# Nanobody substitutions against a Nif11 domain-containing protein

The target was a Nif11 domain-containing protein from Spirochaetota, or possibly one domain of it. Its site was mostly helical, with a few loop residues, and mixed hydrophobic and charged side chains.

Target sequence: MNNAKDFITKIQTDSSFRISLYEYDKKNDLFDFLKESGYSFTEIELENTLNQMLTRCQYQEIGEQLETIKIWWNMLLM

Starting nanobody: QVQLVESGGGLVQAGGSLRLSCAASGSDISKAFMGWYRQAPGKQRELVAAINKAGRTKYADSVKGRFTLSRDNAKNTVYLQMNSLKPEDTAVYYCNVDYEDNYWGQGTQVTVSS

Structure prediction before any mutation:
Amino acid sequence: MNNAKDFITKIQTDSSFRISLYEYDKKNDLFDFLKESGYSFTEIELENTLNQMLTRCQYQEIGEQLETIKIWWNMLLM
Amino acid sequence: QVQLVESGGGLVQAGGSLRLSCAASGSDISKAFMGWYRQAPGKQRELVAAINKAGRTKYADSVKGRFTLSRDNAKNTVYLQMNSLKPEDTAVYYCNVDYEDNYWGQGTQVTVSS
């Protein structure tokens, strides 16, 4: 099963996958899709993983992308 | 490729208003996640306002009630209406669009004098 880091990595490396996520407006619908796609993680695990990756990031472009993902995530409804 | 052109910055007195524009080419901004960020000298860049594909907006606490983000899909342009400007709003403002990749505008200077 894929964890939160696998998900974030997929978003970063697969632009079609990332763009498809923008169709979701609710976290519950997104998590249903993610479970069907083989991901297993909680909201808290995702948030902690994003924060850890932002803290450790050495490249400006990667850090900017991670911050954009975090802002998008935090705008989703429950 | 996606190109973003920002405009509308300038010098304004405190309490004044400015309207920033970010015109996009090479993408349909109605399907993108996008926002405005700002960076003052010696500070980290911070989110000002973002809009998701559903059209919902999020604002930094420091600008809520004063700034309004809007999108004109026919012109492929987003706007940031800035009212009741304060000297602490002085910064370079950047448009950001996340579509195929993460794209940034060149920045537009906003200077608010007291």
């Amino acid at each position: 099963m894929n964890n939160a880091k696998d998900f974030i990595t997929k978003i970063q490396t697969d632009s079609s996958f990332r763009i498809s996520l923008y169709e979701y407006d609710k976290k519950n619908d997104l998590f249903d899709f993610l479970k069907e796609s083989g991901y297993s993680f909680t909201e808290i695990e995702l948030e902690n993983t994003l924060n850890q990756m932002l803290t450790r990031c050495q490249y400006q472009e990667i850090g900017e992308q991670l911050e954009t993902i975090k802002i998008w995530w935090n705008m989703l409804l429950m | 490729q996606v190109q973003l052109v920002e405009s509308g910055g300038g010098l304004v007195q405190a309490g004044g208003s400015l309207r920033l524009s970010c015109a996009a080419s090479g993408s349909d901004i109605s399907k993108a996640f996008m926002g405005w960020y700002r960076q003052a000298p010696g500070k980290q860049r911070e989110l000002v306002a973002a809009i998701n594909k559903a059209g919902r907006t999020k604002y930094a606490d420091s600008v809520k009630g004063r700034f309004t983000l809007s999108r004109d899909n026919a012109k492929n342009t987003v706007y940031l209406q800035m009212n009741s400007l304060k000297p602490e709003d002085t910064a370079v403002y950047y448009c950001n669009v996340d579509y195929e990749d993460n794209y940034w505008g060149q920045g537009t200077q906003v200077t608010v004098s007291s």

The structures and binding effects described here, however plausible, were all computed rather than measured. Numbering is sequential along each chain and follows no antibody scheme. Residues belong to the nanobody unless marked as the target's.

## 1. I51→P

I51, in CDR2, only grazed target M75. Predicted engagement of the target waned sharply with I51→P, and the substitution was dropped. The mutant could not be placed with confidence. With so little contact to lose, the likelier cause was proline distorting the backbone that supports CDR2.

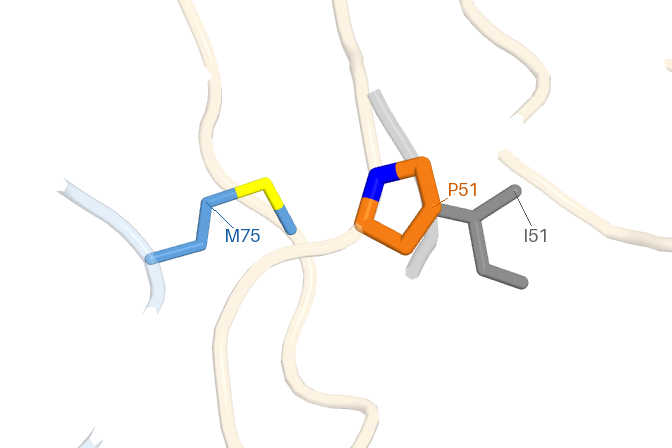
I51→P laid onto the earlier pose, with the old side chain gray, the new one orange and target M75 blue. Dashes in these pictures mark polar contacts in a single prediction; the description keeps to bonds found in a majority of the models.

## 2. R56→P

R56, in CDR2, formed a salt bridge with target D25, hydrogen-bonded to the backbone of target M75 and lay against target L77. R56→P was predicted to come out behind the starting design. No reliable pose emerged, but proline could supply neither polar interaction and may also have strained the loop.

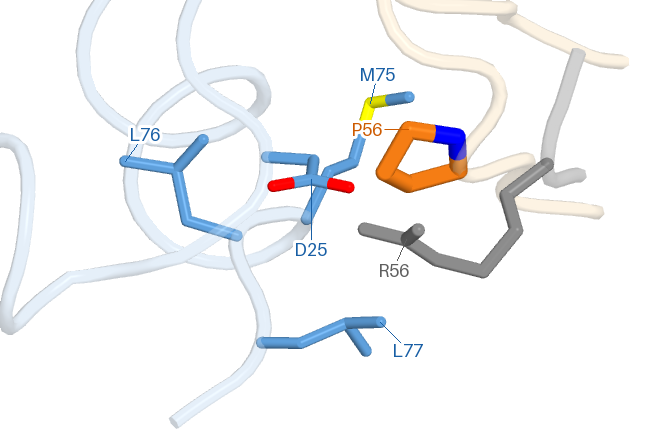
R56→P with target D25, M75, L76 and L77.

## 3. I51→V + E100→K

I51 brushed target M75, while E100, in CDR3, made a backbone hydrogen bond to target R18. Modelled in complex, the double mutant seemed no different as a binder and was not kept. V51 still brushed target M75, and the K100 backbone bonded to target S15 as well as R18. The charge reversal was probably tolerated because this contact ran through the main chain.

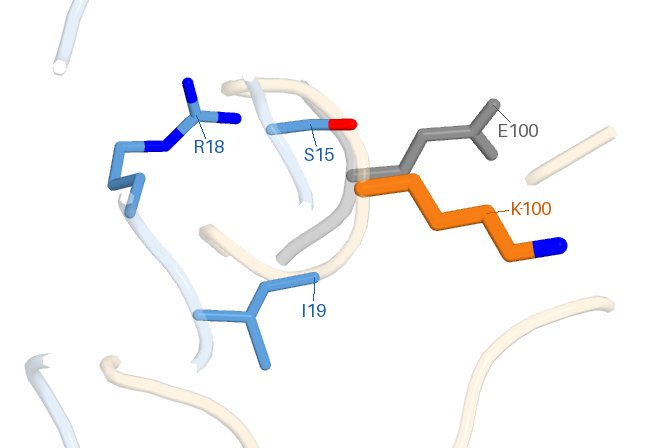
E100→K with target S15, R18 and I19.

## 4. R56→H

Histidine replaced the arginine that reached target D25, M75 and L77. Computed engagement weakened relative to the starting design. H56 retained only the packing against target L77, and framework R45 stopped packing against target E64. Shorter and mostly uncharged, histidine apparently could not reproduce arginine's polar contacts.

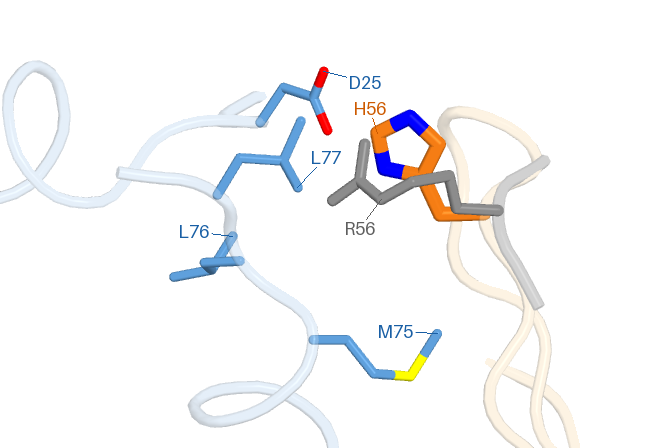
R56→H with target D25, M75, L76 and L77.

## 5. I51→M

This mutant returned to I51 and its glancing contact with target M75. The prediction put I51→M level with the starting design, which stayed in place. Methionine made the same marginal contact. Together with the valine and proline results, this suggested that backbone shape mattered more here than the choice of hydrophobic side chain.

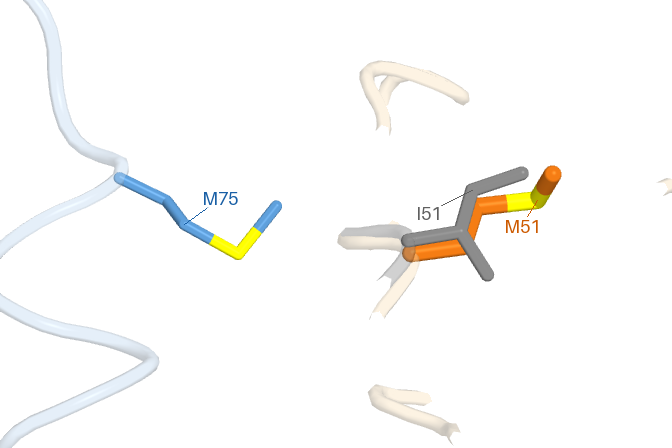
I51→M beside target M75.

## 6. K53→E

K53, in CDR2, rested against target Y22 and E23 and formed a salt bridge with the latter. As modelled, K53→E appeared to be a far weaker binder than the starting design. Its pose was uncertain, but putting a carboxylate near target E23 plausibly turned attraction into repulsion.

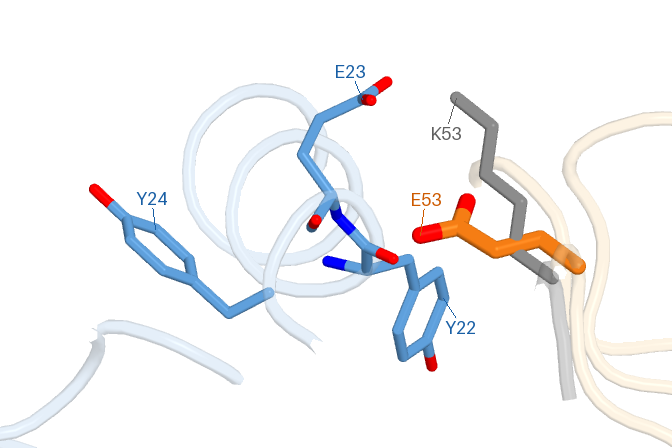
K53→E laid onto the earlier pose, with target Y22, E23 and Y24.

## 7. D98→I

D98, in CDR3, made a salt bridge with target R18 and both hydrogen-bonded to and leaned on target Y22. Predicted engagement fell steeply with D98→I, leaving the starting design as the best so far. No dependable pose was found. A branched, nonpolar side chain probably suited these hydrogen-bonding neighbours poorly.

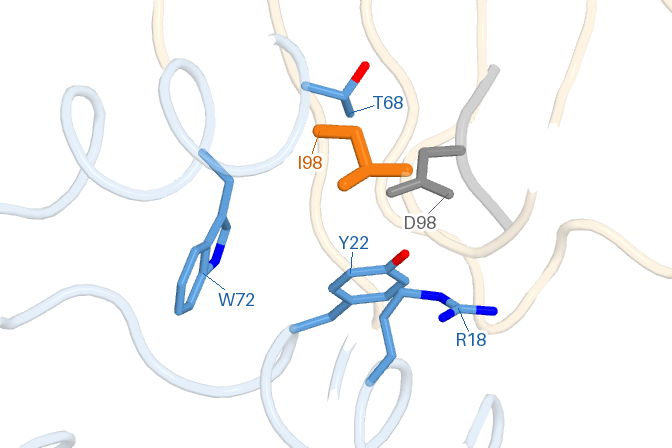
D98→I with target R18, Y22, T68 and W72.

## 8. N52→M

N52, in CDR2, packed against target M75 alone. N52→M was predicted to come out ahead of the starting design and became the best design so far. M52 reached target W72 and L76 in addition to M75. Its longer, flexible, nonpolar side chain likely covered this hydrophobic patch better than a short amide could.

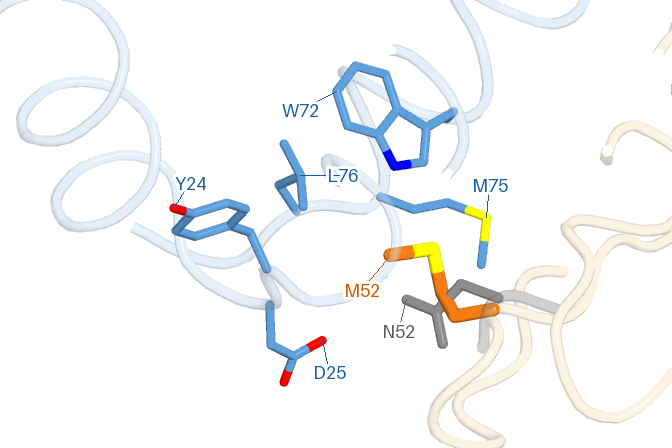
N52→M with target Y24, D25, W72, M75 and L76.

## 9. Y99→G

In the M52 design, Y99 of CDR3 lay against target I19 and made a backbone hydrogen bond to target R18. The modelled Y99→G mutant seemed a weaker binder and was set aside. The backbone bond survived, but the packing disappeared, as did the hydrogen bond from N102 to target T68. Besides removing the ring, glycine may have loosened the loop.

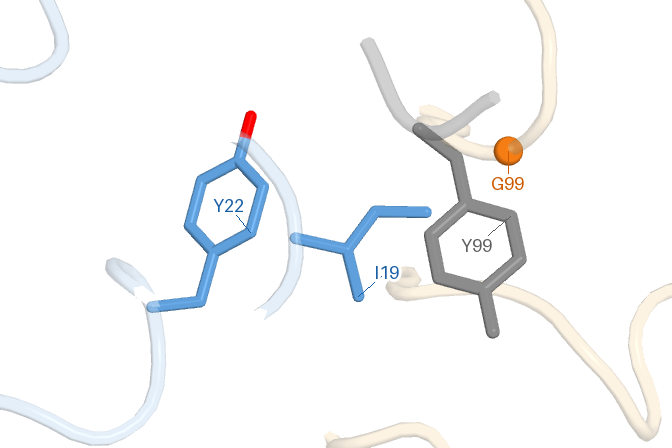
Y99→G with target I19 and Y22.

## 10. R56→N + Y99→G

R56 contacted target D25, M75 and L77, and Y99 contacted target R18 and I19. With both replaced, computed engagement waned relative to the M52 design, so neither substitution was kept.

N56 made only a hydrogen bond to target D25, and G99 kept only its backbone bond. The pose shifted: F33 left target I71 and W72, R45 traded its salt bridge with target E64 for packing against target I71, and L47 met target M75 and M78. Since Y99→G had already fared worse alone, the share due to R56→N was unclear.

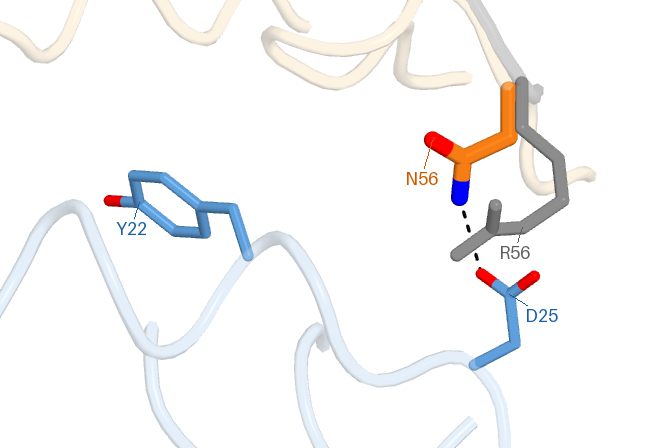
R56→N with target Y22 and D25, the old binder laid onto the new pose.

## 11. K31→R + D98→N

K31, in CDR1, scarcely reached target Y22. D98 had its salt bridge with target R18 and hydrogen bonds to target Y22 and T68. The prediction placed this pair ahead of the best design so far, and both substitutions were carried forward.

R31 formed a salt bridge with target E23. N98 still packed against target Y22 and bonded to target T68, but gave up the polar links to target R18 and Y22. N102 also lost its bond to target T68. The new salt bridge may have outweighed these losses, though neither substitution was tried alone. Unlike isoleucine, asparagine preserved aspartate's shape and an ability to hydrogen-bond.

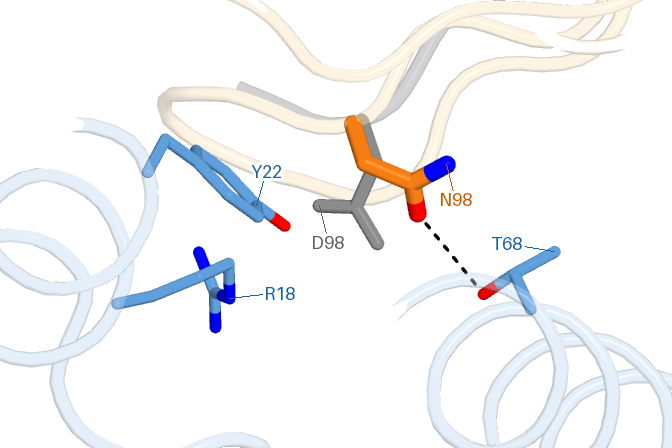
D98→N with target R18, Y22 and T68.

## 12. D101→S

D101, in CDR3, made only slight contact with target R18. In the modelled complex, D101→S seemed to bind about as well as the best design so far, and D101 was retained. Serine was equally peripheral, suggesting that the negative charge here contributed little.

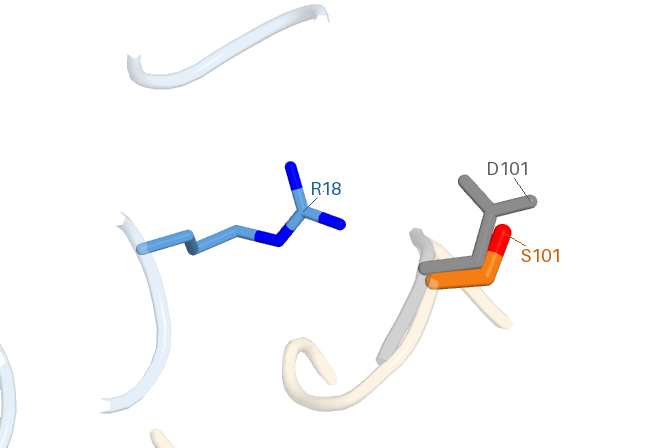
D101→S beside target R18.

## 13. F33→I + E100→N

F33, in CDR1, sat against target Y22, I71, W72 and M75, while the E100 backbone bonded to target R18. Predicted engagement dropped far below that of the best design so far. N100 kept the backbone bond, but I33 lost target I71, M52 lost target W72 and N98 no longer packed against target Y22. Removing the aromatic ring was the likelier cause, although this mutant could not separate the two substitutions.

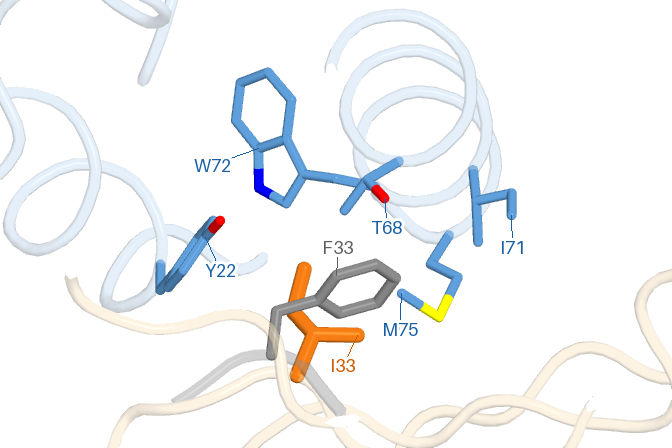
F33→I with target Y22, T68, I71, W72 and M75.

## 14. N102→F

N102, in CDR3, by now packed only against target Q65. N102→F was predicted to finish ahead of the best design so far and was adopted. F102 contacted target I11, Q12, R18, Q65 and I69, and framework Y37 gained packing against target T68. The ring seemed to fill a partly hydrophobic recess between helices that asparagine had left open.

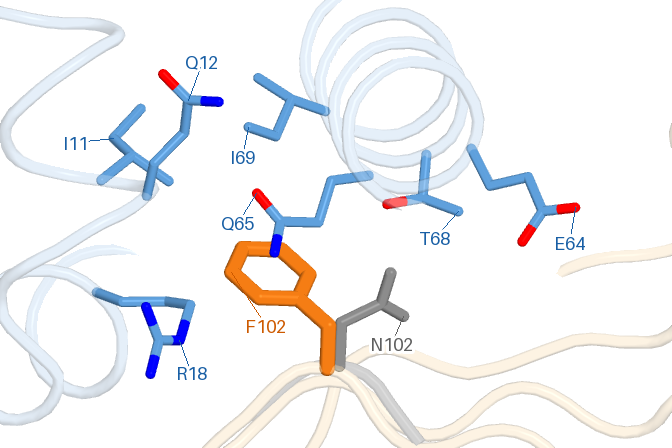
N102→F with target I11, Q12, R18, Q65 and I69.

## 15. M52→N + F102→N

This mutant restored two starting asparagines, replacing M52 on target W72, M75 and L76, and F102 on the surface around target I11 and I69. Modelled with the target, it looked a far weaker binder than the best design so far.

N52 reached only target M75, and N102 only target Q65. A50 lost target M75, and N98 lost its earlier contacts with target Y22 and T68. Target Y22 gained a backbone hydrogen bond from N98 and packing from Y99, which apparently could not make up for two uncovered hydrophobic patches.

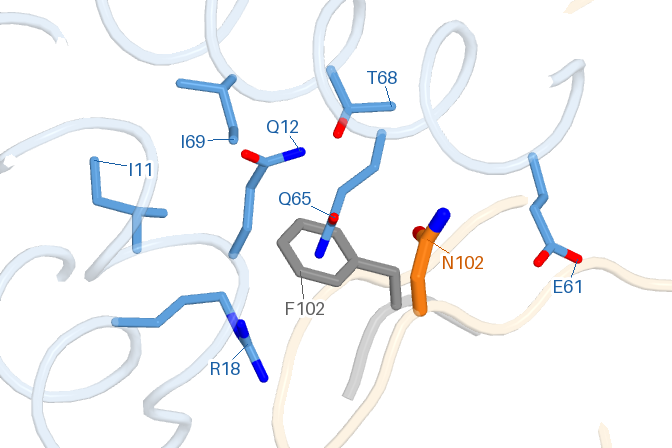
F102→N with target I11, Q12, R18, Q65 and I69.

## 16. N98→D + F102→G

N98 contacted target Y22 and T68, and F102 occupied the recess by target I11 and I69. Computed engagement declined greatly with this pair, and it was discarded. D98 regained its salt bridge with target R18 and hydrogen bond to target Y22, but G102 merely skimmed target R18. Y37 and W104 lost their packing against target T68, while F33 gained it. The missing ring probably dominated, though neither substitution was isolated.

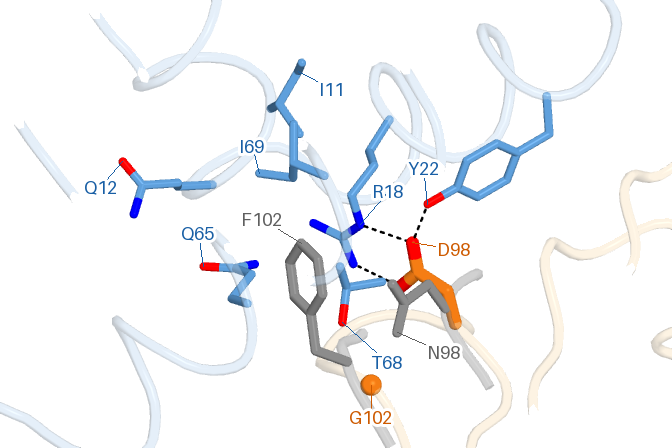
N98→D + F102→G with target I11, Q12, R18, Y22, Q65, T68 and I69.

## 17. F33→I

Here F33, still against target Y22, I71, W72 and M75, was replaced on its own. F33→I was predicted to fall far behind the best design so far. I33 retained only target Y22. In addition, Y37 lost target T68, M52 lost target W72 and the salt bridge from R45 to target E64 broke. The broad, flat ring likely helped seat its neighbours, and its removal could by itself have explained mutant 13.

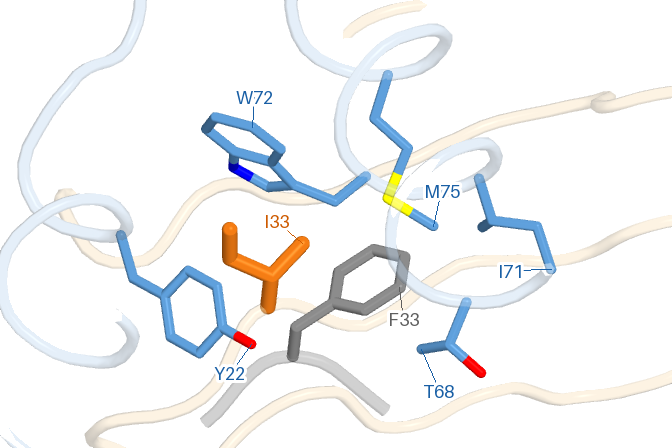
F33→I with target Y22, T68, I71, W72 and M75.

## What the predictions favored

The best design overall was mutant 14, carrying K31→R + N52→M + D98→N + N102→F. It was predicted to bind far better than the start, and its interface was modelled with confidence.

Final nanobody: QVQLVESGGGLVQAGGSLRLSCAASGSDISRAFMGWYRQAPGKQRELVAAIMKAGRTKYADSVKGRFTLSRDNAKNTVYLQMNSLKPEDTAVYYCNVNYEDFYWGQGTQVTVSS

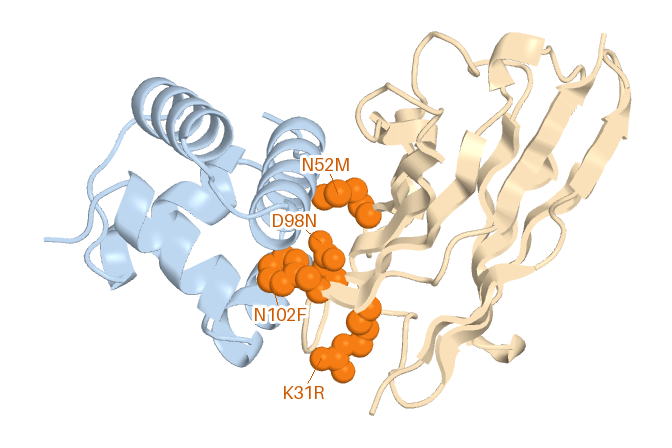
The final complex, with the target pale blue, the binder pale orange and side chains that differ from the start as orange spheres.

The predictions favored large nonpolar side chains at three positions: an aromatic ring at 33 over target Y22, I71, W72 and M75, methionine at 52 on target W72, M75 and L76, and phenylalanine at 102 by target I11 and I69. Y99 and framework residues Y37, L47 and W104 extended this packing.

Around that core, the favored design set positive charges against acidic ones, with R31 and K53 at target E23, R56 at target D25 and R45 at target E64. Position 98 suited a small hydrogen-bonding residue, while 100 and 101 appeared more permissive. The changes to avoid, on these predictions, were proline at 51 or 56, shorter replacements for R56, glutamate at 53, isoleucine at 98, glycine at 99, and smaller or polar side chains in place of F33, M52 and F102.